Side-chain substitutions in a minibinder against a Chloroflexota MFS transporter

The target is a protein annotated as an MFS transporter from a Chloroflexota bacterium, possibly just one domain of it: MGNNLTEYSEKFKYTVRVRWSECDVQGVVYYGTYLDYIHVVMDEYFRDMGFLLMMEEERKILDLAAVKVSLEYKHSARIDDLVDLRFAITKIGNTSVTTTINFYRTSDQKLLTTGEVIYVNFDSESGEAKPVPQKIRQIVNEYEGTNF

The starting design is a 66-residue minibinder: SRYEYEPRVGDIDEDEDGNEYLRLELTVVNLDTGRTLTVTLRVKISILPSDTFPERDIESAIRLMR

Structure prediction before any mutation:
């Protein structure tokens, strides 16, 4: 019997091309560029499940802010590389969402950087953390095949 | 919003293959809301682009706090 109860899969992929403005003078990608990619891929991940996280009405339902980022840089990305971002939610707590992000060089699928980001759902009016709605849990669970 | 940040250079460790990694940490606080973001990087030294957080990388971290 194989492992049929994985918490998540790396099926979602978003590909970016590294640009001049994202690199230092030696052509190596800045740390902050990876953080910017995390922001982009989060939006695209939710878009793929039909939830436009960046829009005003959606933010009334779910308004995630990062509270912890942990990244491990194993290999460099360079100017003009294509990079596959593989992103998935791995856990949904009461008010929190835990995610993984893996950065692969498209040409050879080498793992460049791996990481984890923890987000908290904040109420835009009160500024307090609030529970992740069941609607969001259902959307994510259907997409990932999970039971968060 | 007003932000305060503190970059810090941490320790060096090794993976099981003997590759050395440098720990870099950044804490950002939104002074208006009290919200905090902690960023921890573990960077393989052989590819290290910088042993500090440049200002532009701090700006990227701030953007993740929305």
């Amino acid at each position: 019997m194989g492992n049929n109860l994985t918490e998540y899969s790396e099926k979602f992929k978003y590909t970016v091309r590294v640009r001049w403005s994202e690199c230092d003078v030696q052509g190596v990608v800045y740390y902050g560029t990876y953080l910017d990619y995390i922001h982009v891929v989060m939006d695209e991940y939710f878009r793929d499940m039909g939830f436009l996280l960046m829009m005003e009405e959606e933010r009334k339902i779910l308004d995630l802010a990062a509270v912890k980022v942990s990244l491990e840089y194993k290999h460099s990305a360079r100017i003009d590389d294509l990079v596959d971002l593989r992103f998935a939610i791995t856990k949904i707590g009461n008010t929190s969402v835990t995610t993984t992000i893996n950065f692969y060089r498209t040409s050879d699928q080498k793992l460049l950087t791996t990481g984890e980001v923890i987000y908290v759902n904040f109420d835009s009016e009160s500024g307090e953390a609030k529970p992740v709605p069941q609607k969001i849990r259902q959307i994510v669970n259907e997409y990932e095949g999970t039971n968060f | 919003s007003r932000y305060e940040y503190e970059p810090r250079v941490g320790d060096i460790d090794e993976d099981e293959d003997g590759n050395e990694y440098l720990r870099l940490e950044l804490t950002v606080v939104n002074l208006d809301t009290g919200r905090t973001l902690t960023v921890t990087l573990r960077v393989k030294i052989s590819i290290l682009p910088s042993d500090t957080f440049p200002e532009r990388d701090i700006e990227s971290a701030i953007r993740l706090m929305r």

The site comprises a target strand running from L64 to Y73, a helical stretch from Y31 to H39, and the neighboring loops. The binder's third strand pairs with the target strand, while its helix lies against the helical stretch. All structures and outcomes here are computational predictions, not experimental measurements. Each mutant is compared with the working design, the best one so far, which is initially the starting design. Substitutions always refer to the binder.

1. L41I ranks level with the working design. In the binder's third strand, leucine and isoleucine both rest against target Y31, L71 and Y73. Nearby, target Y31 exchanges binder V43 for F53 as a partner. This hydrophobic patch appears to accept either isomer, and leucine stays.

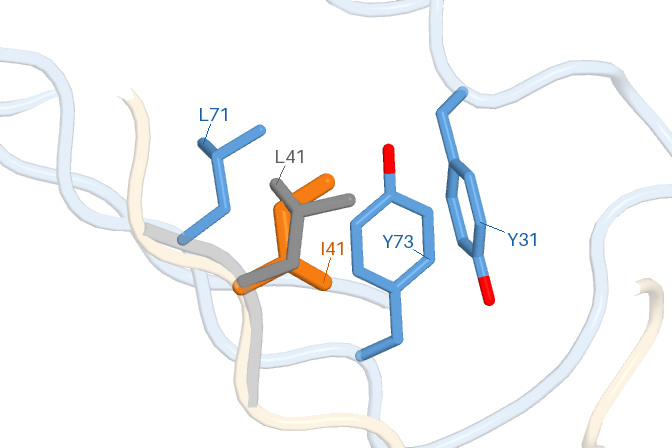
L41I beside target Y31, L71 and Y73, with the old side chain gray, the new one orange and target residues blue. Throughout, dashed lines are the polar contacts of just the one model drawn; the text follows the consensus of the predictions, so the two can differ.

2. T40L is favored by the calculation. Both residues hydrogen-bond through the backbone to target V69 and L71, and leucine adds no steady side-chain contact. Elsewhere, binder P54 comes to lie on target Y30, while binder S50 loses its backbone hydrogen bond to target Y31. These contacts offer no clear explanation for the gain. T40L enters the working design.

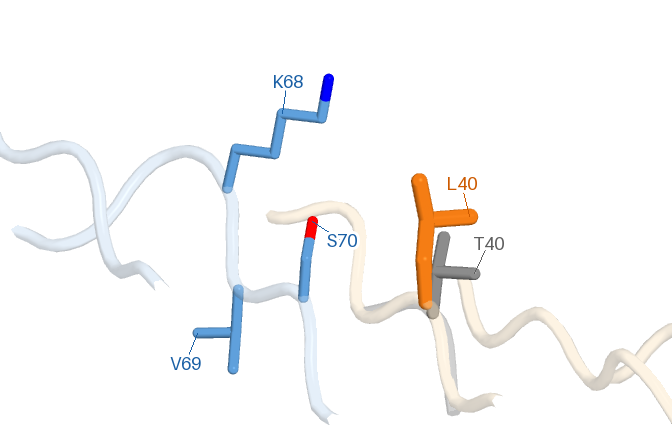
T40L with target K68, V69 and S70.

3. Y5D makes no appreciable difference to the ranking. Position 5 lies in the binder's first strand, where neither tyrosine nor aspartate has a lasting contact with the target. That probably explains why so large a chemical change goes unnoticed. Tyrosine is retained.

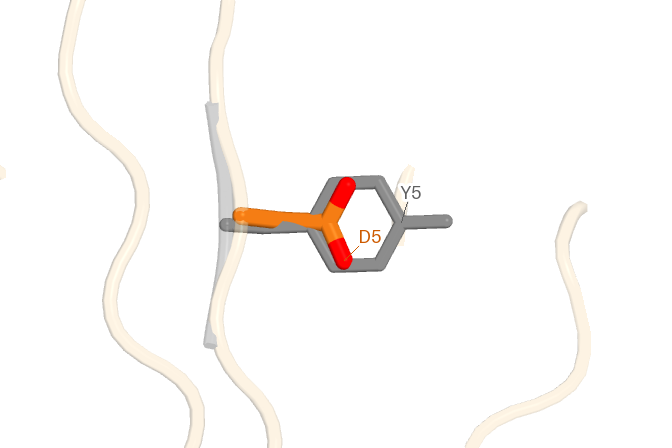
Y5D, with no target residue near enough to be drawn.

4. I47S is predicted to impair binding. Isoleucine, in the loop after the binder's third strand, packs against the rings of target Y73 and H75. Serine gives up that packing and forms a hydrogen bond to target S76. A small polar group seems a poor exchange for the nonpolar cover, so isoleucine stays.

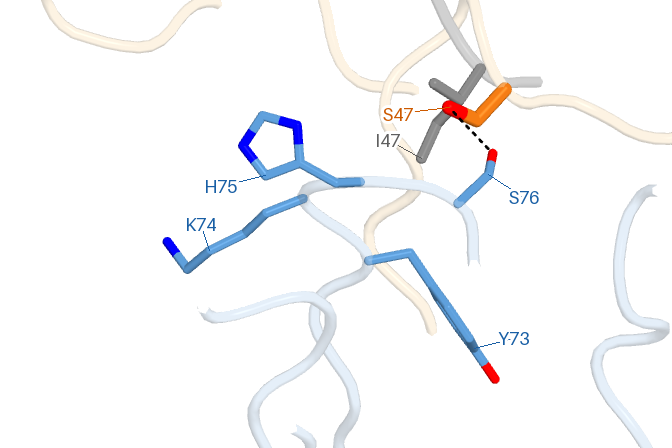
I47S with target Y73, K74, H75 and S76.

5. P49R outperforms the working design in silico. Proline in this binder loop touches only target Y31. Arginine keeps that contact, extends the packing to target V28 and Y30, forms a salt bridge with target D24 and makes a backbone hydrogen bond to Y31. Target Y31 also gains binder T52 as a neighbor and loses binder D57. Arginine plausibly suits the spot because its long stem can lie along nonpolar groups while its charged tip reaches the carboxylate. The working design becomes T40L+P49R.

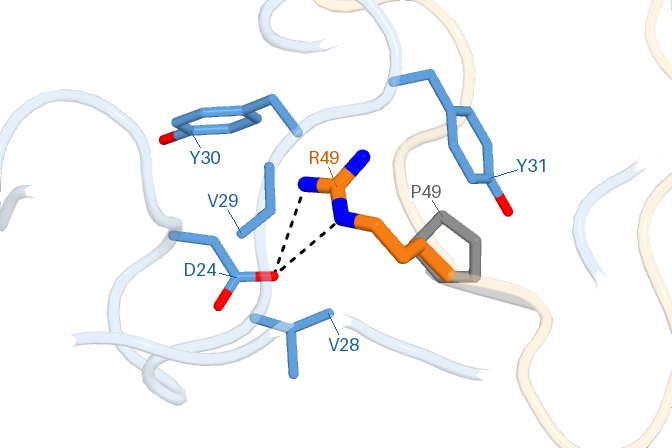
P49R with target D24, V28, V29, Y30 and Y31.

6. T38I leaves the ranking essentially unchanged. This strand position hydrogen-bonds to target V67 and V69 through its backbone, which isoleucine does as well as threonine. Other contacts shift: binder R49, for example, trades packing on target Y30 and Y31 for a hydrogen bond to target Q26, with no net benefit. Threonine is kept.

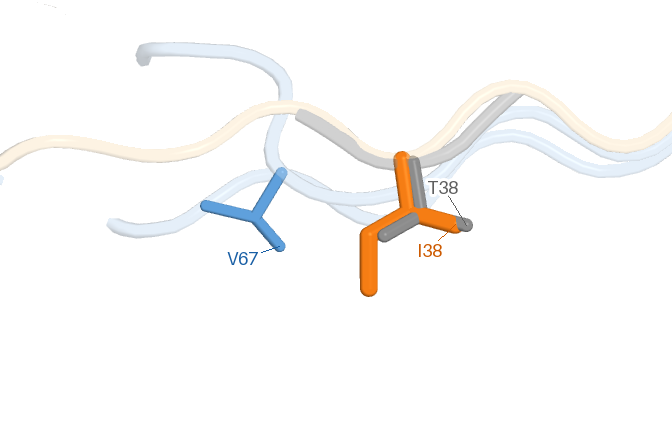
T38I next to target V67.

7. L40Y is neither favored nor disfavored by the calculation. Tyrosine preserves the backbone pairing with target V69 and L71 and also leans on target K68. Aromatic rings often lie along a lysine stem, but here the extra contact brings no evident advantage. Leucine remains.

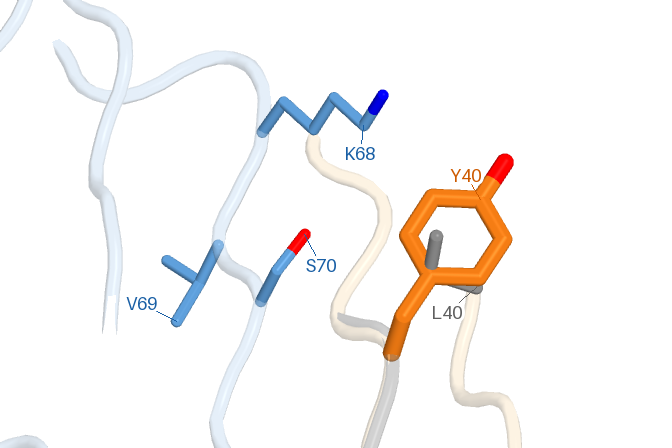
L40Y with target K68, V69 and S70.

8. M65Q performs about as well as the working design in silico. Methionine, at the end of the binder helix, only grazes target A65 and A66, and glutamine makes no persistent contact. Several contacts around target Y30, Y31 and V69 rearrange, but the methionine itself apparently has little to lose. The substitution is not adopted.

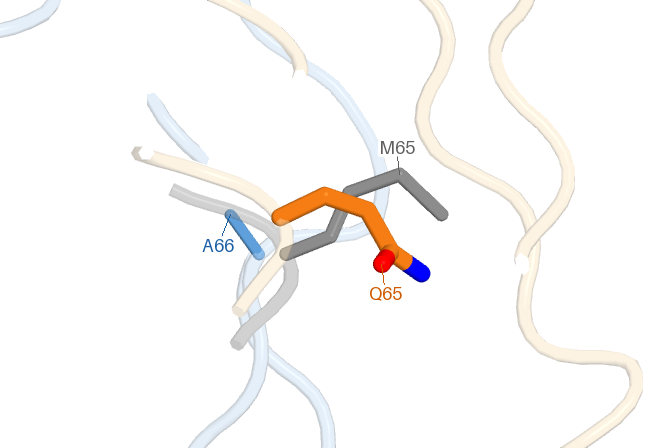
M65Q near target A66.

9. L40E ranks alongside the working design. Glutamate maintains the backbone hydrogen bonds to target V69 and L71 and forms no steady salt bridge, although target K68 is nearby. With aliphatic, aromatic and acidic residues all comparable, position 40 seems to serve mainly through its backbone, and leucine's earlier advantage over threonine is hard to attribute to hydrophobicity. Leucine is again kept.

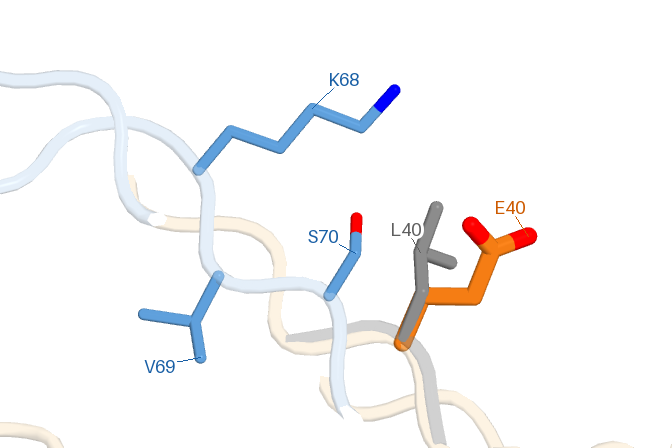
L40E with target K68, V69 and S70.

10. S60A has little predicted effect on binding. From the binder helix, serine hydrogen-bonds to target D36 and the backbone of target G32, and it fits against target G32 and L35. Alanine keeps only the packing. The hydrogen bonds thus appear dispensable, perhaps because they barely repay the cost of removing water from the hydroxyl, or because alanine's helix preference compensates. Serine stays.

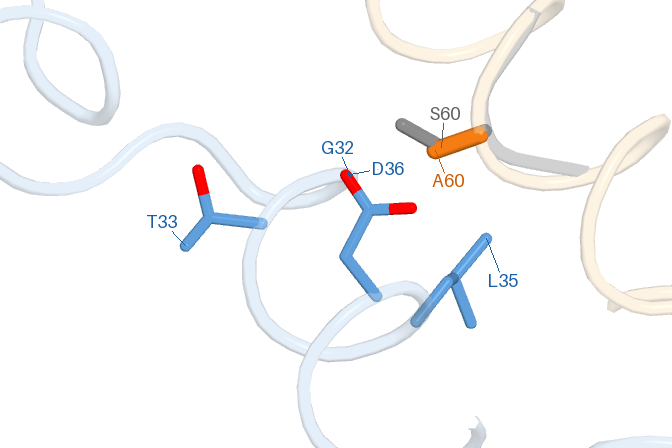
S60A with target G32, T33, L35 and D36.

11. R56L is disfavored by the calculation. Arginine reaches from the binder helix to hydrogen-bond with the backbone of target S21 and lies against target Y30. Leucine, shorter and without a side-chain donor, holds no steady contact. Binder L41 also loses its packing on target Y31, and binder R49 on both Y30 and Y31, suggesting that R56 helps seat this whole region. Arginine is retained.

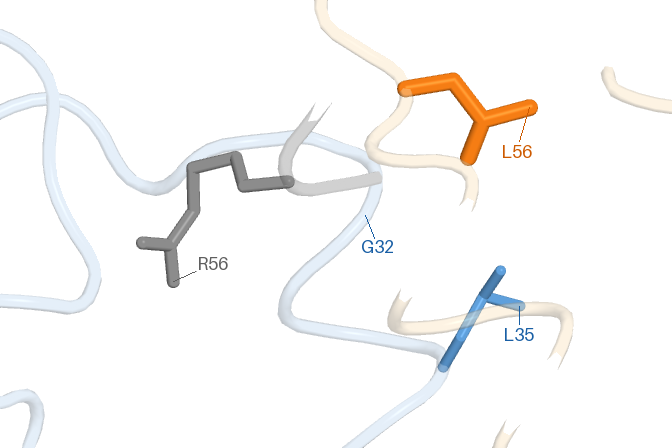
R56L with target G32 and L35, the old binder superimposed on the new pose.

12. I47R ranks far lower than the working design. Isoleucine here contacts target Y73, K74 and H75, whereas arginine engages only H75, by packing and a hydrogen bond. Binder T52 and P54 also lose their hold on target Y31 and Y30, respectively, although binder S50 and D57 gain contacts with Y31. As with serine, a new hydrogen bond apparently cannot replace nonpolar packing on target Y73. A positive charge near target K74 may add to the penalty. Isoleucine stays.

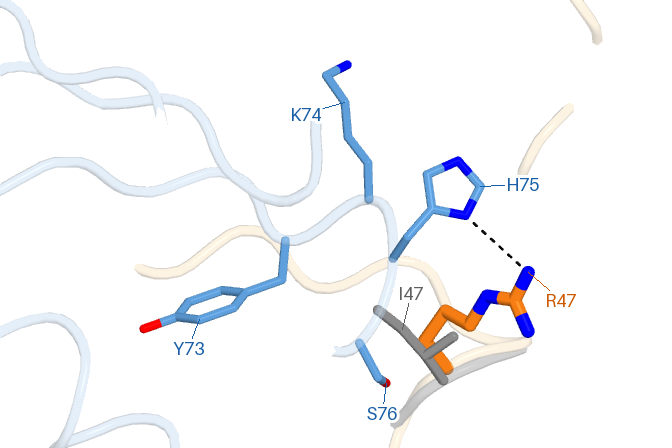
I47R with target Y73, K74, H75 and S76.

13. V39G underperforms in silico. Valine, in the middle of the binder's pairing strand, packs against target V69, which glycine scarcely reaches. Binder L41 and T52 also lose contact with target Y31. Removing the side chain probably leaves a gap and loosens the strand, since glycine is flexible and a poor strand former. Valine is kept.

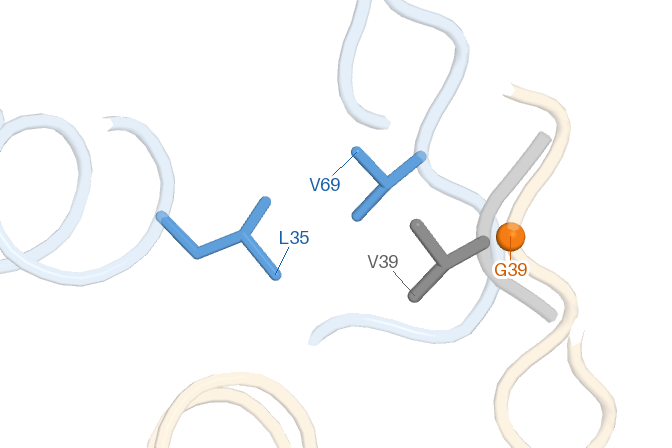
V39G with target L35 and V69.

14. M65L is predicted to bind about as well as the working design. Like methionine, leucine merely brushes target A65 and A66, and shifts elsewhere, around target Q26, Y30, Y31 and V69, have no net effect. Together with the glutamine mutant, this suggests that the position is peripheral. Methionine remains.

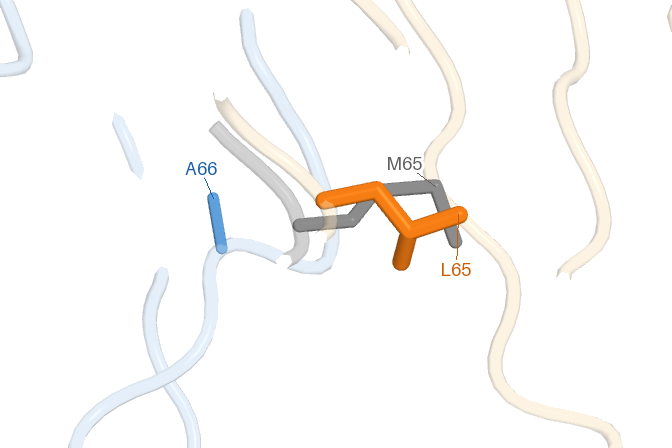
M65L near target A66.

15. R66K does not noticeably alter the ranking. The binder's last residue sits close to target R59, and lysine preserves that pairing of positive charges. Binder T52 loses contact with target Y31, but the local electrostatics are much the same. The substitution is not carried forward.

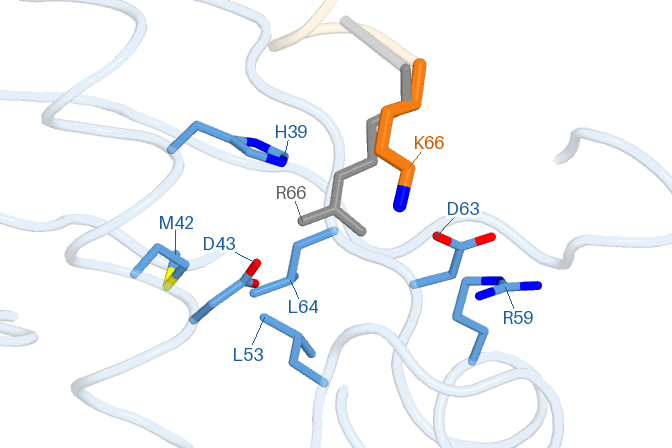
R66K with target H39, M42, D43, L53, R59, D63 and L64.

16. L64F is roughly neutral in the calculation. Leucine on the binder helix fills a largely nonpolar pocket formed by target L35, H39 and A66. Phenylalanine keeps these partners and also reaches target I38, V69 and V117. Among other shifts, however, binder V39 loses its contact with target V69, so the ring may partly displace existing packing. The pocket accepts the larger residue without rewarding it, and leucine stays.

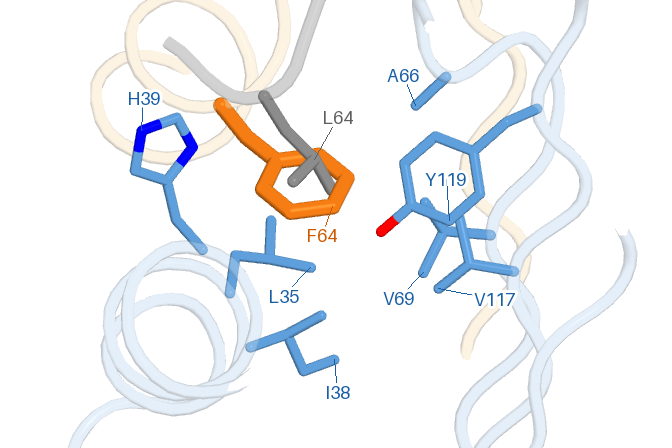
L64F with target L35, I38, H39, A66, V69, V117 and Y119.

17. R66E ranks about the same as the working design. Glutamate removes the like-charge pairing with target R59 but forms no lasting salt bridge or other contact. A chain terminus is often mobile and well solvated, which could explain why neither charge matters much. Arginine is retained.

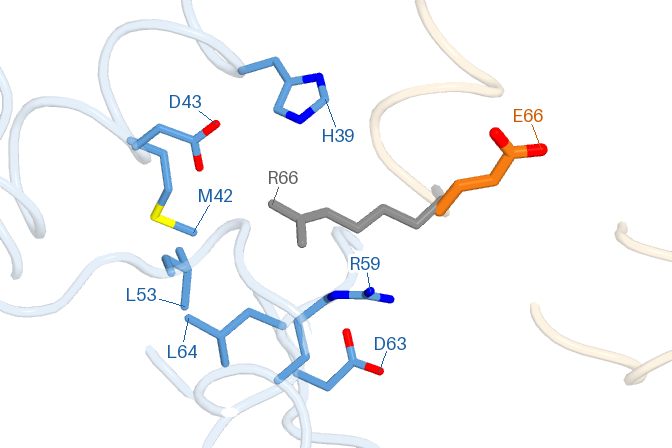
R66E with target H39, M42, D43, L53, R59, D63 and L64.

18. D57Q ranks lower. Aspartate in the binder helix sits against target G32 and hydrogen-bonds to its backbone. Glutamine still touches G32 and adds target Y30, but the hydrogen bond disappears, as does the packing of binder L41 on target Y31 and binder R49 on target Y30. A short carboxylate is well suited to the exposed backbone NH groups at the start of a helix, and the longer, neutral amide probably cannot fill that role. Aspartate stays.

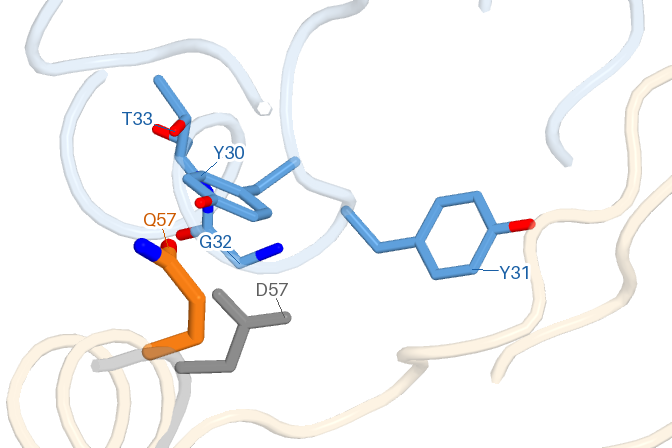
D57Q with target Y30, Y31, G32 and T33.

19. L64K is predicted to weaken binding. Lysine still lies along target L35 and H39 but no longer contacts target A66, and its amino group finds no partner. Target Y31 meanwhile exchanges binder T52 for D57. Since leucine and phenylalanine are both accepted, the likely cost is placing a charge in a nonpolar pocket while filling it less well. Leucine is kept.

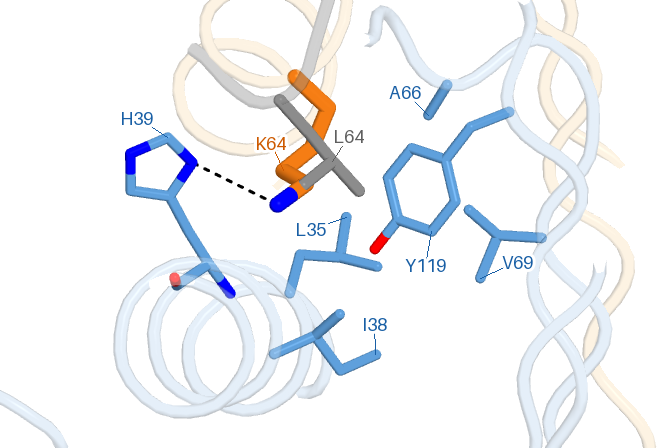
L64K with target L35, I38, H39, A66, V69 and Y119.

The best design overall is T40L+P49R, which ranks higher than the starting design and has a confidently predicted interface: SRYEYEPRVGDIDEDEDGNEYLRLELTVVNLDTGRTLTVLLRVKISILRSDTFPERDIESAIRLMR

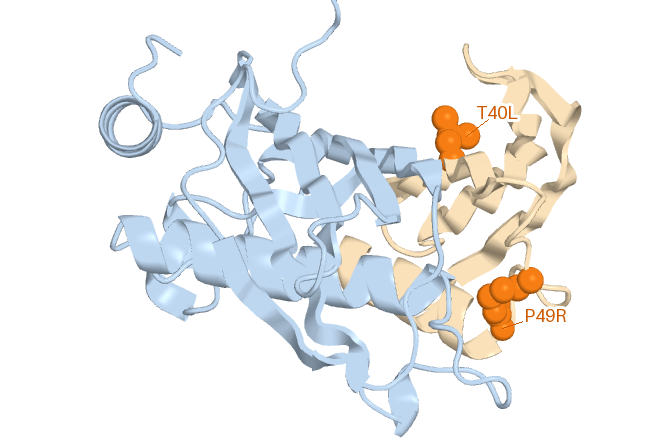
The final complex, with the target pale blue, the binder pale orange and the side chains that differ from the start as orange spheres.

For this target, the predictions favor a binder strand, positions 38 to 44, that pairs through its backbone with target V67, V69, L71 and Y73. Hydrophobic side chains support the pairing: valine at binder position 39 and leucine or isoleucine at 41. Position 40 does better with leucine than threonine, though tyrosine and glutamate match leucine. Binder R42 forms a salt bridge with target E72, but its contribution is untested.

Beyond the strand, the calculations favor isoleucine at binder position 47 against target Y73 to H75, and leucine or phenylalanine at 64 in the pocket by target L35, H39 and A66. Around target Y30 to G32 they favor specific charged residues: arginine at binder position 49 reaching target D24, arginine at 56 reaching the backbone of target S21, and aspartate at 57 meeting the backbone of target G32.

The changes predicted to do harm are polar or charged residues at binder position 47, lysine at 64, glycine at 39, and replacements at 56 or 57 that lose the hydrogen bonds to the target backbone. Binder positions 5, 38, 60, 65 and 66 tolerate the substitutions tried, with no predicted gain.